Fitting a minibinder to an ABC transporter substrate-binding protein

The binder covers a largely hydrophobic surface of helices, strands and loops, dotted with lysines and amide side chains, on an ABC transporter substrate-binding protein from Betaproteobacteria. All structures and binding effects described here are computed rather than measured.

The target sequence is: MTKFLLSLLLVPLSAIAQQYPSKPIRVVVPYTAGGPADLLVRGLGQKLNEVWGQQVVVENKPGANEIIAAQDIAKSPADGYNYLLASDAVFSLNQYLYSKLPYDPAKDFAPVGRVVTANLMLVVRPGLPAASVKELVDYAKKNPGKLNYGSVGAGGVNHLAFAWFNTLNGLEMQHVPYKGLVQGLQDVMTDRLDAMFAVIGGAAPLLKAGKMKGLAVSGQSRNALIPDVPTFTEAGLANFDASFYFALAAPAGTPRGLLEKFAAESGKIVTSPEFKEKYLANLGFEAVRDTPQDFAAFLVKDRELAAKKVKASGAKLD

The starting binder, 63 residues long, is: MDFEDLLKSVREFFENDENDEFSFMSIVVDVKYLSKEEKERLIKELEKYKNALAEFLIEYIRR

This is the structural model for those sequences.
């Protein structure tokens, strides 16, 4: 009699456990609310809720070059309900920018996938006697140590991209770090700063208004916001990478099937025409649809390049 | 984004020494969706700032 009662009490747990997601999903974002990455994740979360019937709760945890957000997710349950959206700072750069890093980007995370790439434009002051990458390189070689490039801080993407540009072309352009974008862009626009790498979505309207000159964009193809600006490959500098990305990761040990499901649906959403038009195109962002394996393979190459860029820059943040 | 939130974002961008490209980019995108009345109010706010980006945004909004 007792054996039959035990059989009747068993609910097939496999049927309940196979439903994913079955509760709200948490996504930690290392930026304050209202920025492009925050809006992107909230838009993605809204679409995921429409598909899965589960809320995506976005938590903003800024600070320490994205390290605060990275540590939160590194210590979170590996159950498929905790994700980080972050930049290459977390996944590739910080290990070279910091002597003491309180997480291990290779050991502490399970890759999910990139969701966007943000390509940069090389911009120069309107009065600079160079209208192409070749002319800039030639002019800078004739004026060693006399040209300045800006960034919005040591170790930032603008700094690392330009230091690498210097290295690849044998240039001696000097770094001028700015506390913020206002001062850097103002100095380019007023002929006080020679050059800068800028995010395409922010720089495109300044370029169109003739406030600066755009010499090339990173990425494999021209950007639709500025179709007259060539790629670096078209301009004769193949394999130059001045891009950054936003990508999803989970705590290490998150089951692979859950990573794959989250990556597949996220990738489908961010590559849809509706999502691209609403969240990406006006910013000059490009959607990426990675599998977890694609992102893992990309990170091997990205970390090798990050070491070279940081070395070229001489940047240290601690 | 609500217009009053946009005004707050503009003030924070121009009044904080530590501003970034993403904040500027968000402002550039958001001004595209303003009404004529909202554009005039934002222009009056931007006239408080004596820098080339504020002058650019005024010209950009007026187009």
């Amino acid at each position: 009699m007792t054996k039959f009662l035990l059989s009747l009490l068993l609910v097939p747990l496999s049927a309940i456990a196979q439903q994913y997601p079955s509760k709200p999903i948490r996504v930690v974002v290392p930026y304050t609310a209202g920025g492009p990455a925050d809006l992107l994740v909230r838009g993605l979360g809204q679409k995921l809720n429409e598909v899965w019937g589960q809320q995506v709760v976005v938590e903003n945890k800024p600070g320490a070059n994205e390290i605060i957000a990275a540590q939160d997710i590194a210590k979170s349950p590996a159950d498929g309900y905790n994700y980080l959206l972050a930049s290459d700072a977390v996944f590739s750069l910080n290990q070279y920018l910091y002597s003491k890093l309180p997480y291990d980007p290779a050991k502490d995370f399970a890759p999910v996938g990139r969701v966007v790439t943000a390509n940069l434009m090389l911009v120069v002051r309107p009065g600079l006697p160079a209208a192409s990458v070749k002319e800039l390189v030639d002019y800078a070689k004739k004026n060693p140590g006399k040209l300045n490039y800006g960034s919005v801080g040591a170790g930032g993407v603008n700094h690392l991209a330009f230091a690498w540009f210097n290295t690849l072309n044998g240039l001696e352009m000097q770094h001028v770090p700015y506390k913020g974008l206002v001062q850097g862009l103002q100095d380019v626009m007023t002929d006080r700063l020679d050059a800068m790498f800028a995010v395409i979505g922010g720089a495109a309207p300044l370029l169109k208004a003739g406030k600066m000159k755009g010499l090339a964009v990173s990425g494999q193809s021209r950007n639709a916001l500025i179709p007259d600006v060539p790629t670096f490959t078209e301009a004769g500098l193949a394999n130059f990478d001045a891009s950054f990305y936003f990508a999803l990761a989970a705590p290490a040990g998150t089951p692979r099937g859950l990573l794959e499901k989250f990556a597949a649906e996220s990738g489908k959403i961010v590559t849809s025409p509706e999502f691209k038009e609403k969240y990406l195109a006006n910013l000059g962002f490009e959607a990426v649809r990675d599998t977890p394996q694609d992102f893992a393979a990309f990170l091997v190459k990205d970390r090798e390049l990050a070491a070279k860029k940081v070395k070229a820059s001489g940047a240290k943040l601690d | 984004m609500d217009f009053e939130d946009l005004l707050k974002s503009v003030r924070e961008f121009f009044e904080n020494d530590e501003n970034d490209e993403f904040s500027f980019m968000s402002i550039v995108v958001d001004v595209k969706y303003l009404s004529k009345e909202e554009k005039e109010r934002l222009i009056k706010e931007l006239e408080k700032y004596k820098n080339a980006l504020a002058e650019f945004l005024i010209e950009y909004i007026r187009r």

The binder's helix 2 lies across target Val199, Gly202 and Leu283, and the loop before it follows target Gly180 to Val182. Helix 4 covers target Gln186, Pro205 and Leu206. Each trial modifies the running best, initially this design.

What follows from p.Asp17Glu in the binder's loop together with p.Phe22Leu in helix 2? The pair outperforms the start in silico and is carried forward. Glu17 keeps the backbone hydrogen bond to target Gly180 and adds packing and a salt bridge with target Lys179, plausibly through its longer reach. Leu22 stays against target Pro36 but gives up Phe244, Phe246 and Phe285 in this model. Neither mutation can be credited alone.

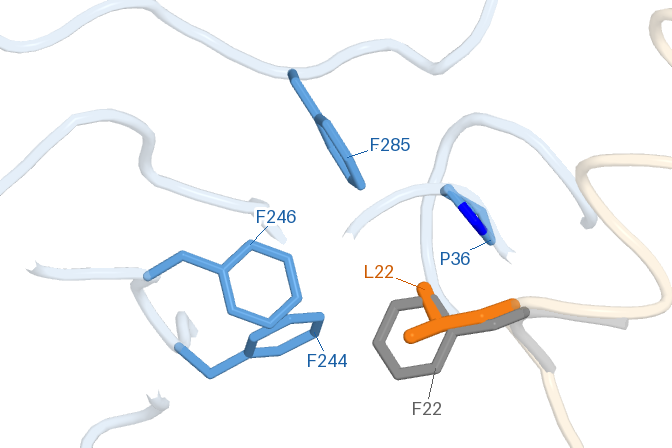
The p.Phe22Leu site, with the old side chain gray, the new one orange, and target Pro36, Phe244, Phe246 and Phe285 blue. The close-ups each come from a single predicted structure, whose polar contacts are dashed; the description keeps to bonds found in a majority of the models.

How does p.Glu17His fare in that loop? It is predicted to weaken binding greatly and is dropped. The variant cannot be placed reliably on the target, so its contacts are unknown. Histidine is mostly neutral and presumably cannot replace glutamate's attraction to target Lys179.

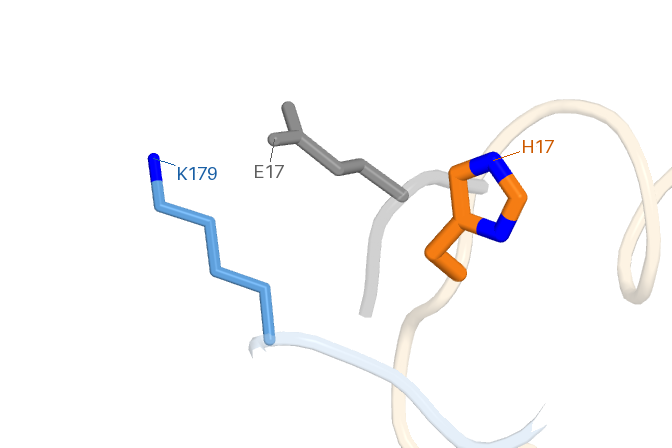
The p.Glu17His variant laid onto the earlier design's pose, beside target Lys179.

What does p.Asn51Glu do just before helix 4? It underperforms the running best by a wide margin in silico and is discarded. Glu51 still touches target Val182 and adds Gln186, while binder Ala52 loses target Met189. These small changes do not readily explain the result, though a charge beside hydrophobic Val182 may be costly.

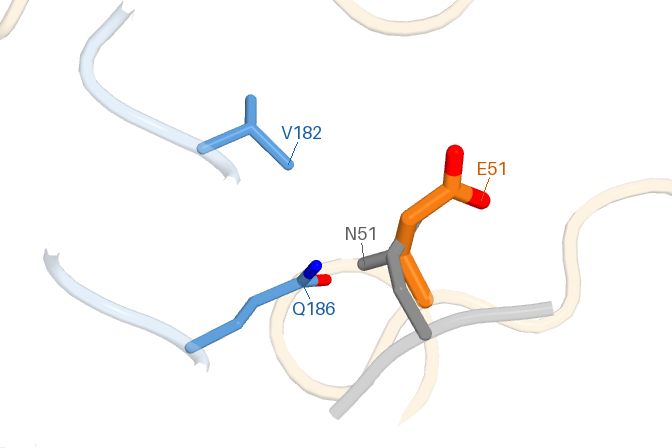
The p.Asn51Glu site with target Val182 and Gln186.

What comes of adding a hydroxyl in helix 2 through p.Phe24Tyr? The mutation is predicted to strengthen binding and joins the running best. The ring still rests on target Leu181 and Gly202, now also reaches Leu185, and gains a hydrogen bond to the Gly202 backbone. The site appears to offer both a hydrophobic bed for the ring and a partner for its polar tip.

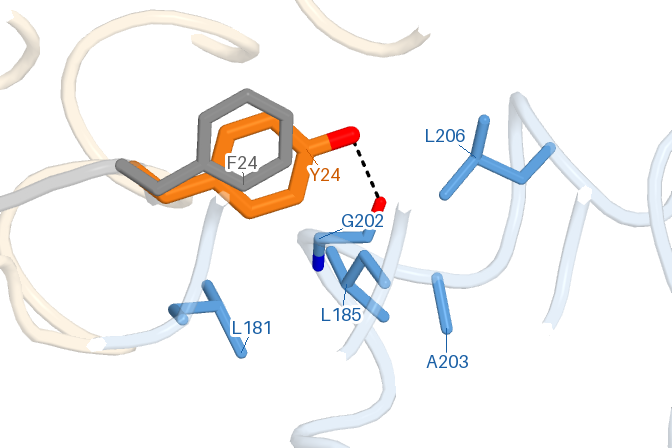
The p.Phe24Tyr site among target Leu181, Leu185, Gly202 and Leu206.

How does helix 2 respond to p.Met25Val with p.Val29Ala? This design outperforms the running best in silico, and both mutations stay. Val25 retains methionine's contacts with target Val199, Gly201 and Leu283 but not Phe285, and Ala29 still meets target Asn282. Smaller side chains may let the helix settle more comfortably, although their separate effects are unknown.

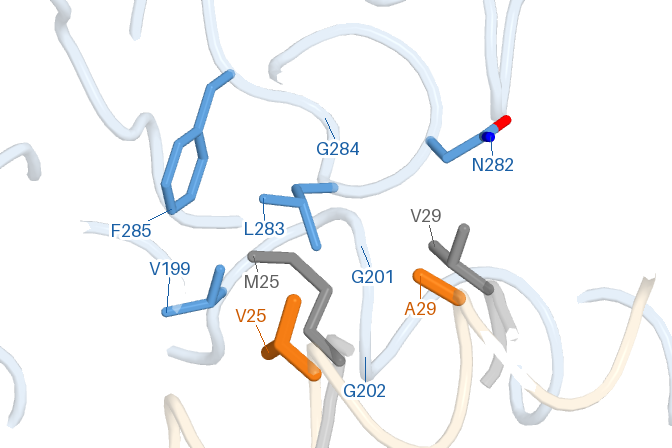
The p.Met25Val and p.Val29Ala sites with target Val199, Gly201, Asn282, Leu283 and Phe285.

What happens with the loop mutation p.Asp20Phe? Predicted binding weakens sharply, so Asp20 remains. Where aspartate only grazes target Leu181, phenylalanine presses against Val182, and the binder shifts. Binder Phe14 loses target Val182, and binder Glu17 loses its salt bridge and packing with target Lys179. The ring seems to gain its contact at its neighbours' expense.

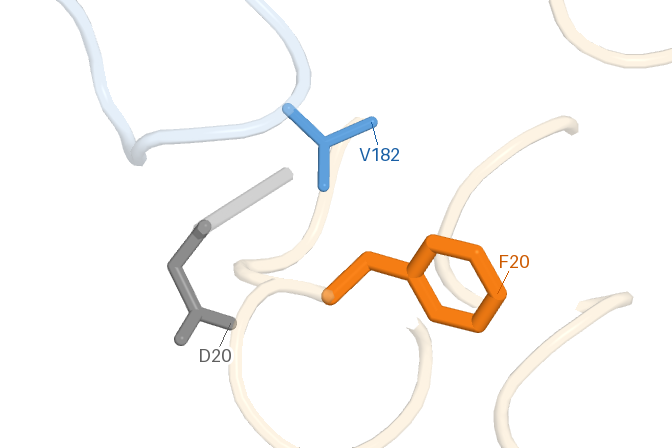
The p.Asp20Phe site beside target Val182, with the old binder laid onto the new pose.

What is the joint effect of p.Ser9Leu in helix 1, p.Val31Ile in helix 2 and p.Arg63Gln at the C terminus? Together they are predicted to strengthen binding, and all are kept. None of the old residues contacts the target steadily, and among the new ones only Leu9 brushes it, at Gly34. The contacts do not explain the gain.

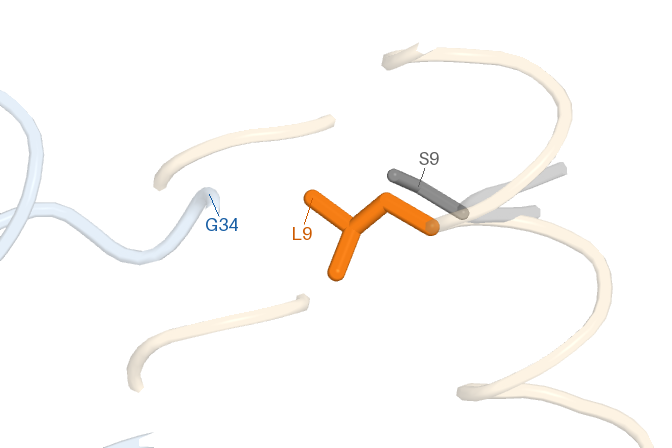
The p.Ser9Leu site near target Gly34.

Where do p.Tyr33Glu in helix 2 and p.Tyr60Phe in helix 4 leave the design? It performs about level with the running best in silico, and neither is adopted. Tyr33's hydrogen bond to target Asn282 gives way to a glancing contact, while Phe60 sits on target Pro205 as tyrosine does. Unless opposing effects cancel, neither hydroxyl seems essential.

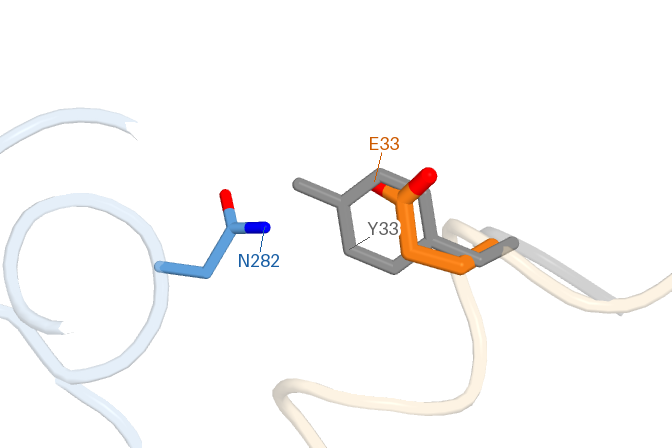
The p.Tyr33Glu site with target Asn282.

What does p.Phe56Tyr bring to helix 4? It underperforms in silico, so Phe56 stays. Tyrosine keeps the contacts with target Met189, Pro205, Leu206, Ala209 and Lys211 and adds a hydrogen bond to the Pro205 backbone. That bond may fail to repay the cost of stripping water from a hydroxyl in such nonpolar surroundings.

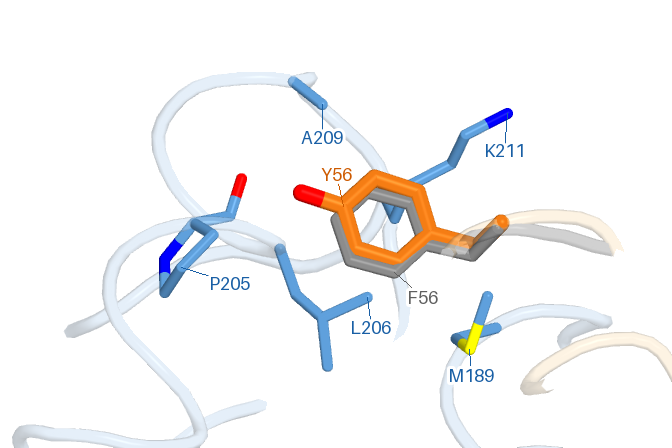
The p.Phe56Tyr site among target Met189, Pro205, Leu206, Ala209 and Lys211.

What if p.Tyr33Glu accompanies p.Ala52Leu at the start of helix 4? Predicted binding is essentially unchanged, and the running best stands. Leu52 repeats alanine's packing and backbone hydrogen bond with target Gln186, so its bulk finds no new partner. Binder positions 32 and 33 lose their hydrogen bonds to target Asn282, suggesting that these contribute little.

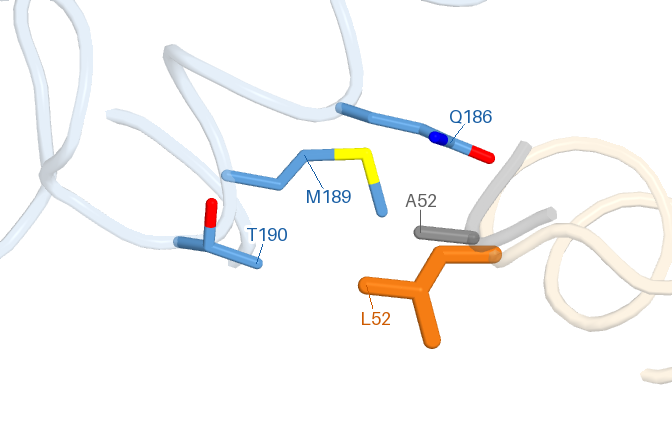
The p.Ala52Leu site with target Gln186, Met189 and Thr190.

How do p.Glu17Arg, p.Val25Tyr and p.Phe56Ile act together across the loop and helices 2 and 4? They underperform severely in silico and are rejected. No dependable placement emerges. Arginine could repel target Lys179, tyrosine could crowd valine's place at target Gly201, and isoleucine could cover less of the patch around target Leu206, but the trial cannot separate these possibilities.

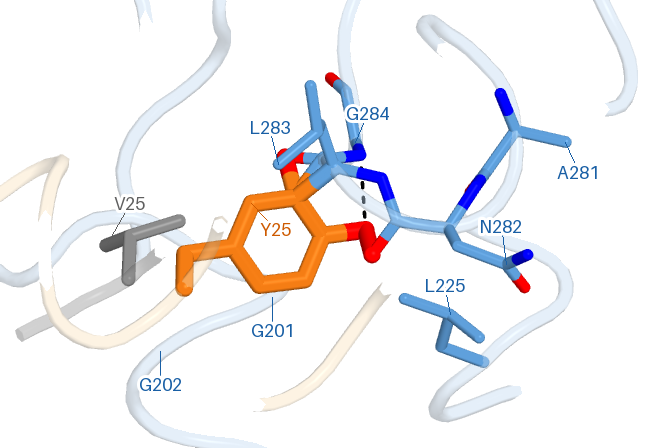
The p.Val25Tyr site with target Gly201, Gly202, Asn282 and Leu283.

What results from p.Val25Phe in helix 2 with p.Ala52Tyr in helix 4? The pair is predicted to weaken binding greatly and is not kept. Both residues preserve the old contacts, with Phe25 adding target Phe285 and Tyr52 adding target Thr190. However, binder Phe56 loses target Met189, and binder Glu59 loses its salt bridge to target Lys211. One or both rings may disturb the seating of helix 4.

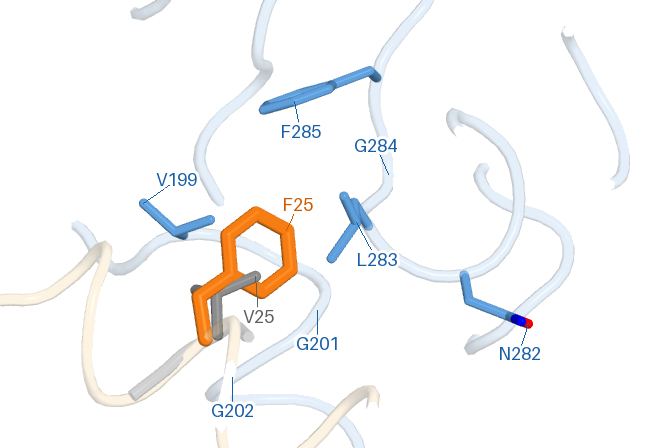
The p.Val25Phe site among target Val199, Gly201, Leu283 and Phe285.

How does the design take p.Asn19Glu in the loop with p.Ala29Ser in helix 2? It heavily underperforms the running best in silico and is set aside. Asn19 hydrogen bonds to the backbone of target Leu181 and Val182, at the start of a helix, whereas Glu19 merely skims Gly180 and Leu181. Ser29 keeps target Asn282 but loses Leu283. Losing the short amide's close fit is a likely cause, though serine may contribute.

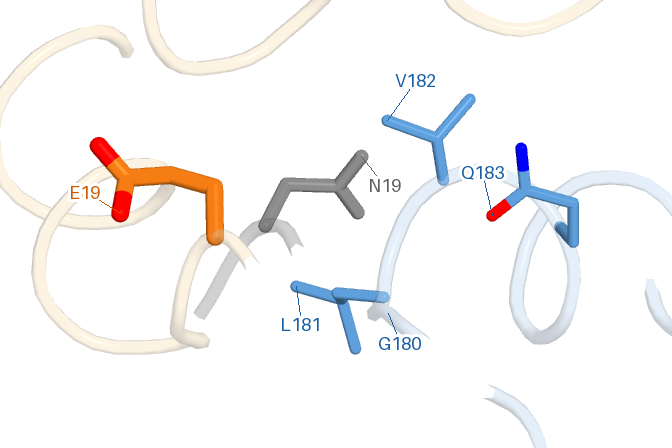
The p.Asn19Glu site with target Gly180, Leu181, Val182 and Gln183.

What does pairing p.Tyr33Thr in helix 2 with p.Phe56Tyr in helix 4 yield? It is predicted to weaken binding, and neither mutation is retained. Thr33 makes no lasting target contact, so tyrosine's hydrogen bond to target Asn282 disappears, as does that of binder Lys32. Tyr56 again bonds to the backbone of target Pro205. Since p.Phe56Tyr underperforms alone in silico, it could account for this result.

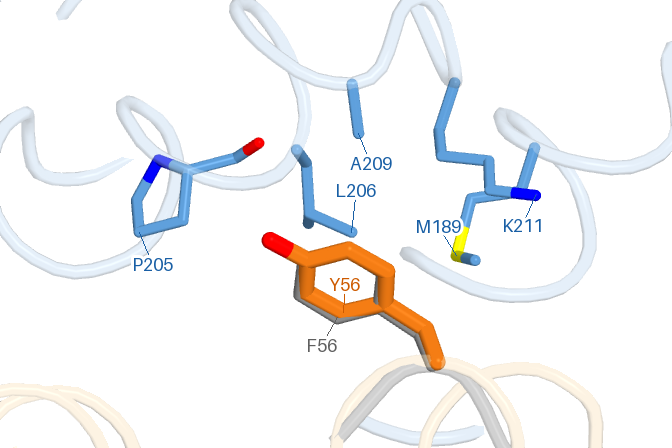
The p.Phe56Tyr site in this pair, with target Met189, Pro205, Leu206, Ala209 and Lys211.

The overall best comes from the seventh trial and far outperforms the start in silico, with a confidently modelled interface. It carries p.Ser9Leu, p.Asp17Glu, p.Phe22Leu, p.Phe24Tyr, p.Met25Val, p.Val29Ala, p.Val31Ile and p.Arg63Gln.

Its sequence is: MDFEDLLKLVREFFENEENDELSYVSIVADIKYLSKEEKERLIKELEKYKNALAEFLIEYIRQ

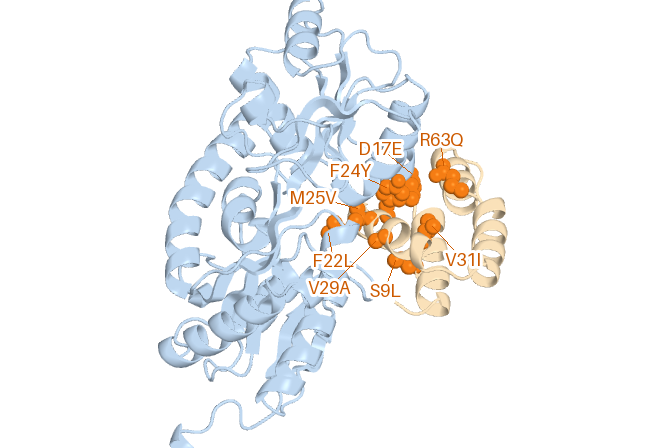
The whole final complex, with the target pale blue, the binder pale orange and side chains that differ from the start as orange spheres.

In the binder's loop, the predictions favor glutamate at 17 to meet target Lys179 and asparagine at 19 to engage the backbone of target Leu181 and Val182. On helix 2 they favor tyrosine at 24, bonded to target Gly202, and compact nonpolar residues at 25 and 29, a preference seen only in combined mutations. Binder Glu21, never varied, hydrogen bonds to target Asn158, while Leu22 rests on target Pro36 and, in the final model, Phe244 and Phe246. On helix 4, phenylalanine is favored at 56 over target Pro205 and Leu206, flanked by the unvaried Leu53 on hydrophobic surface and Glu59 paired with target Lys211.

The predictions argue against removing the binder's negative charge at 17, placing glutamate at 51, putting phenylalanine at 20 or adding a hydroxyl at 56. Less directly, they disfavor glutamate at 19 and aromatic rings at 25. The favored designs fit this surface closely without crowding it, and an extra contact or hydrogen bond does not by itself mean stronger predicted binding.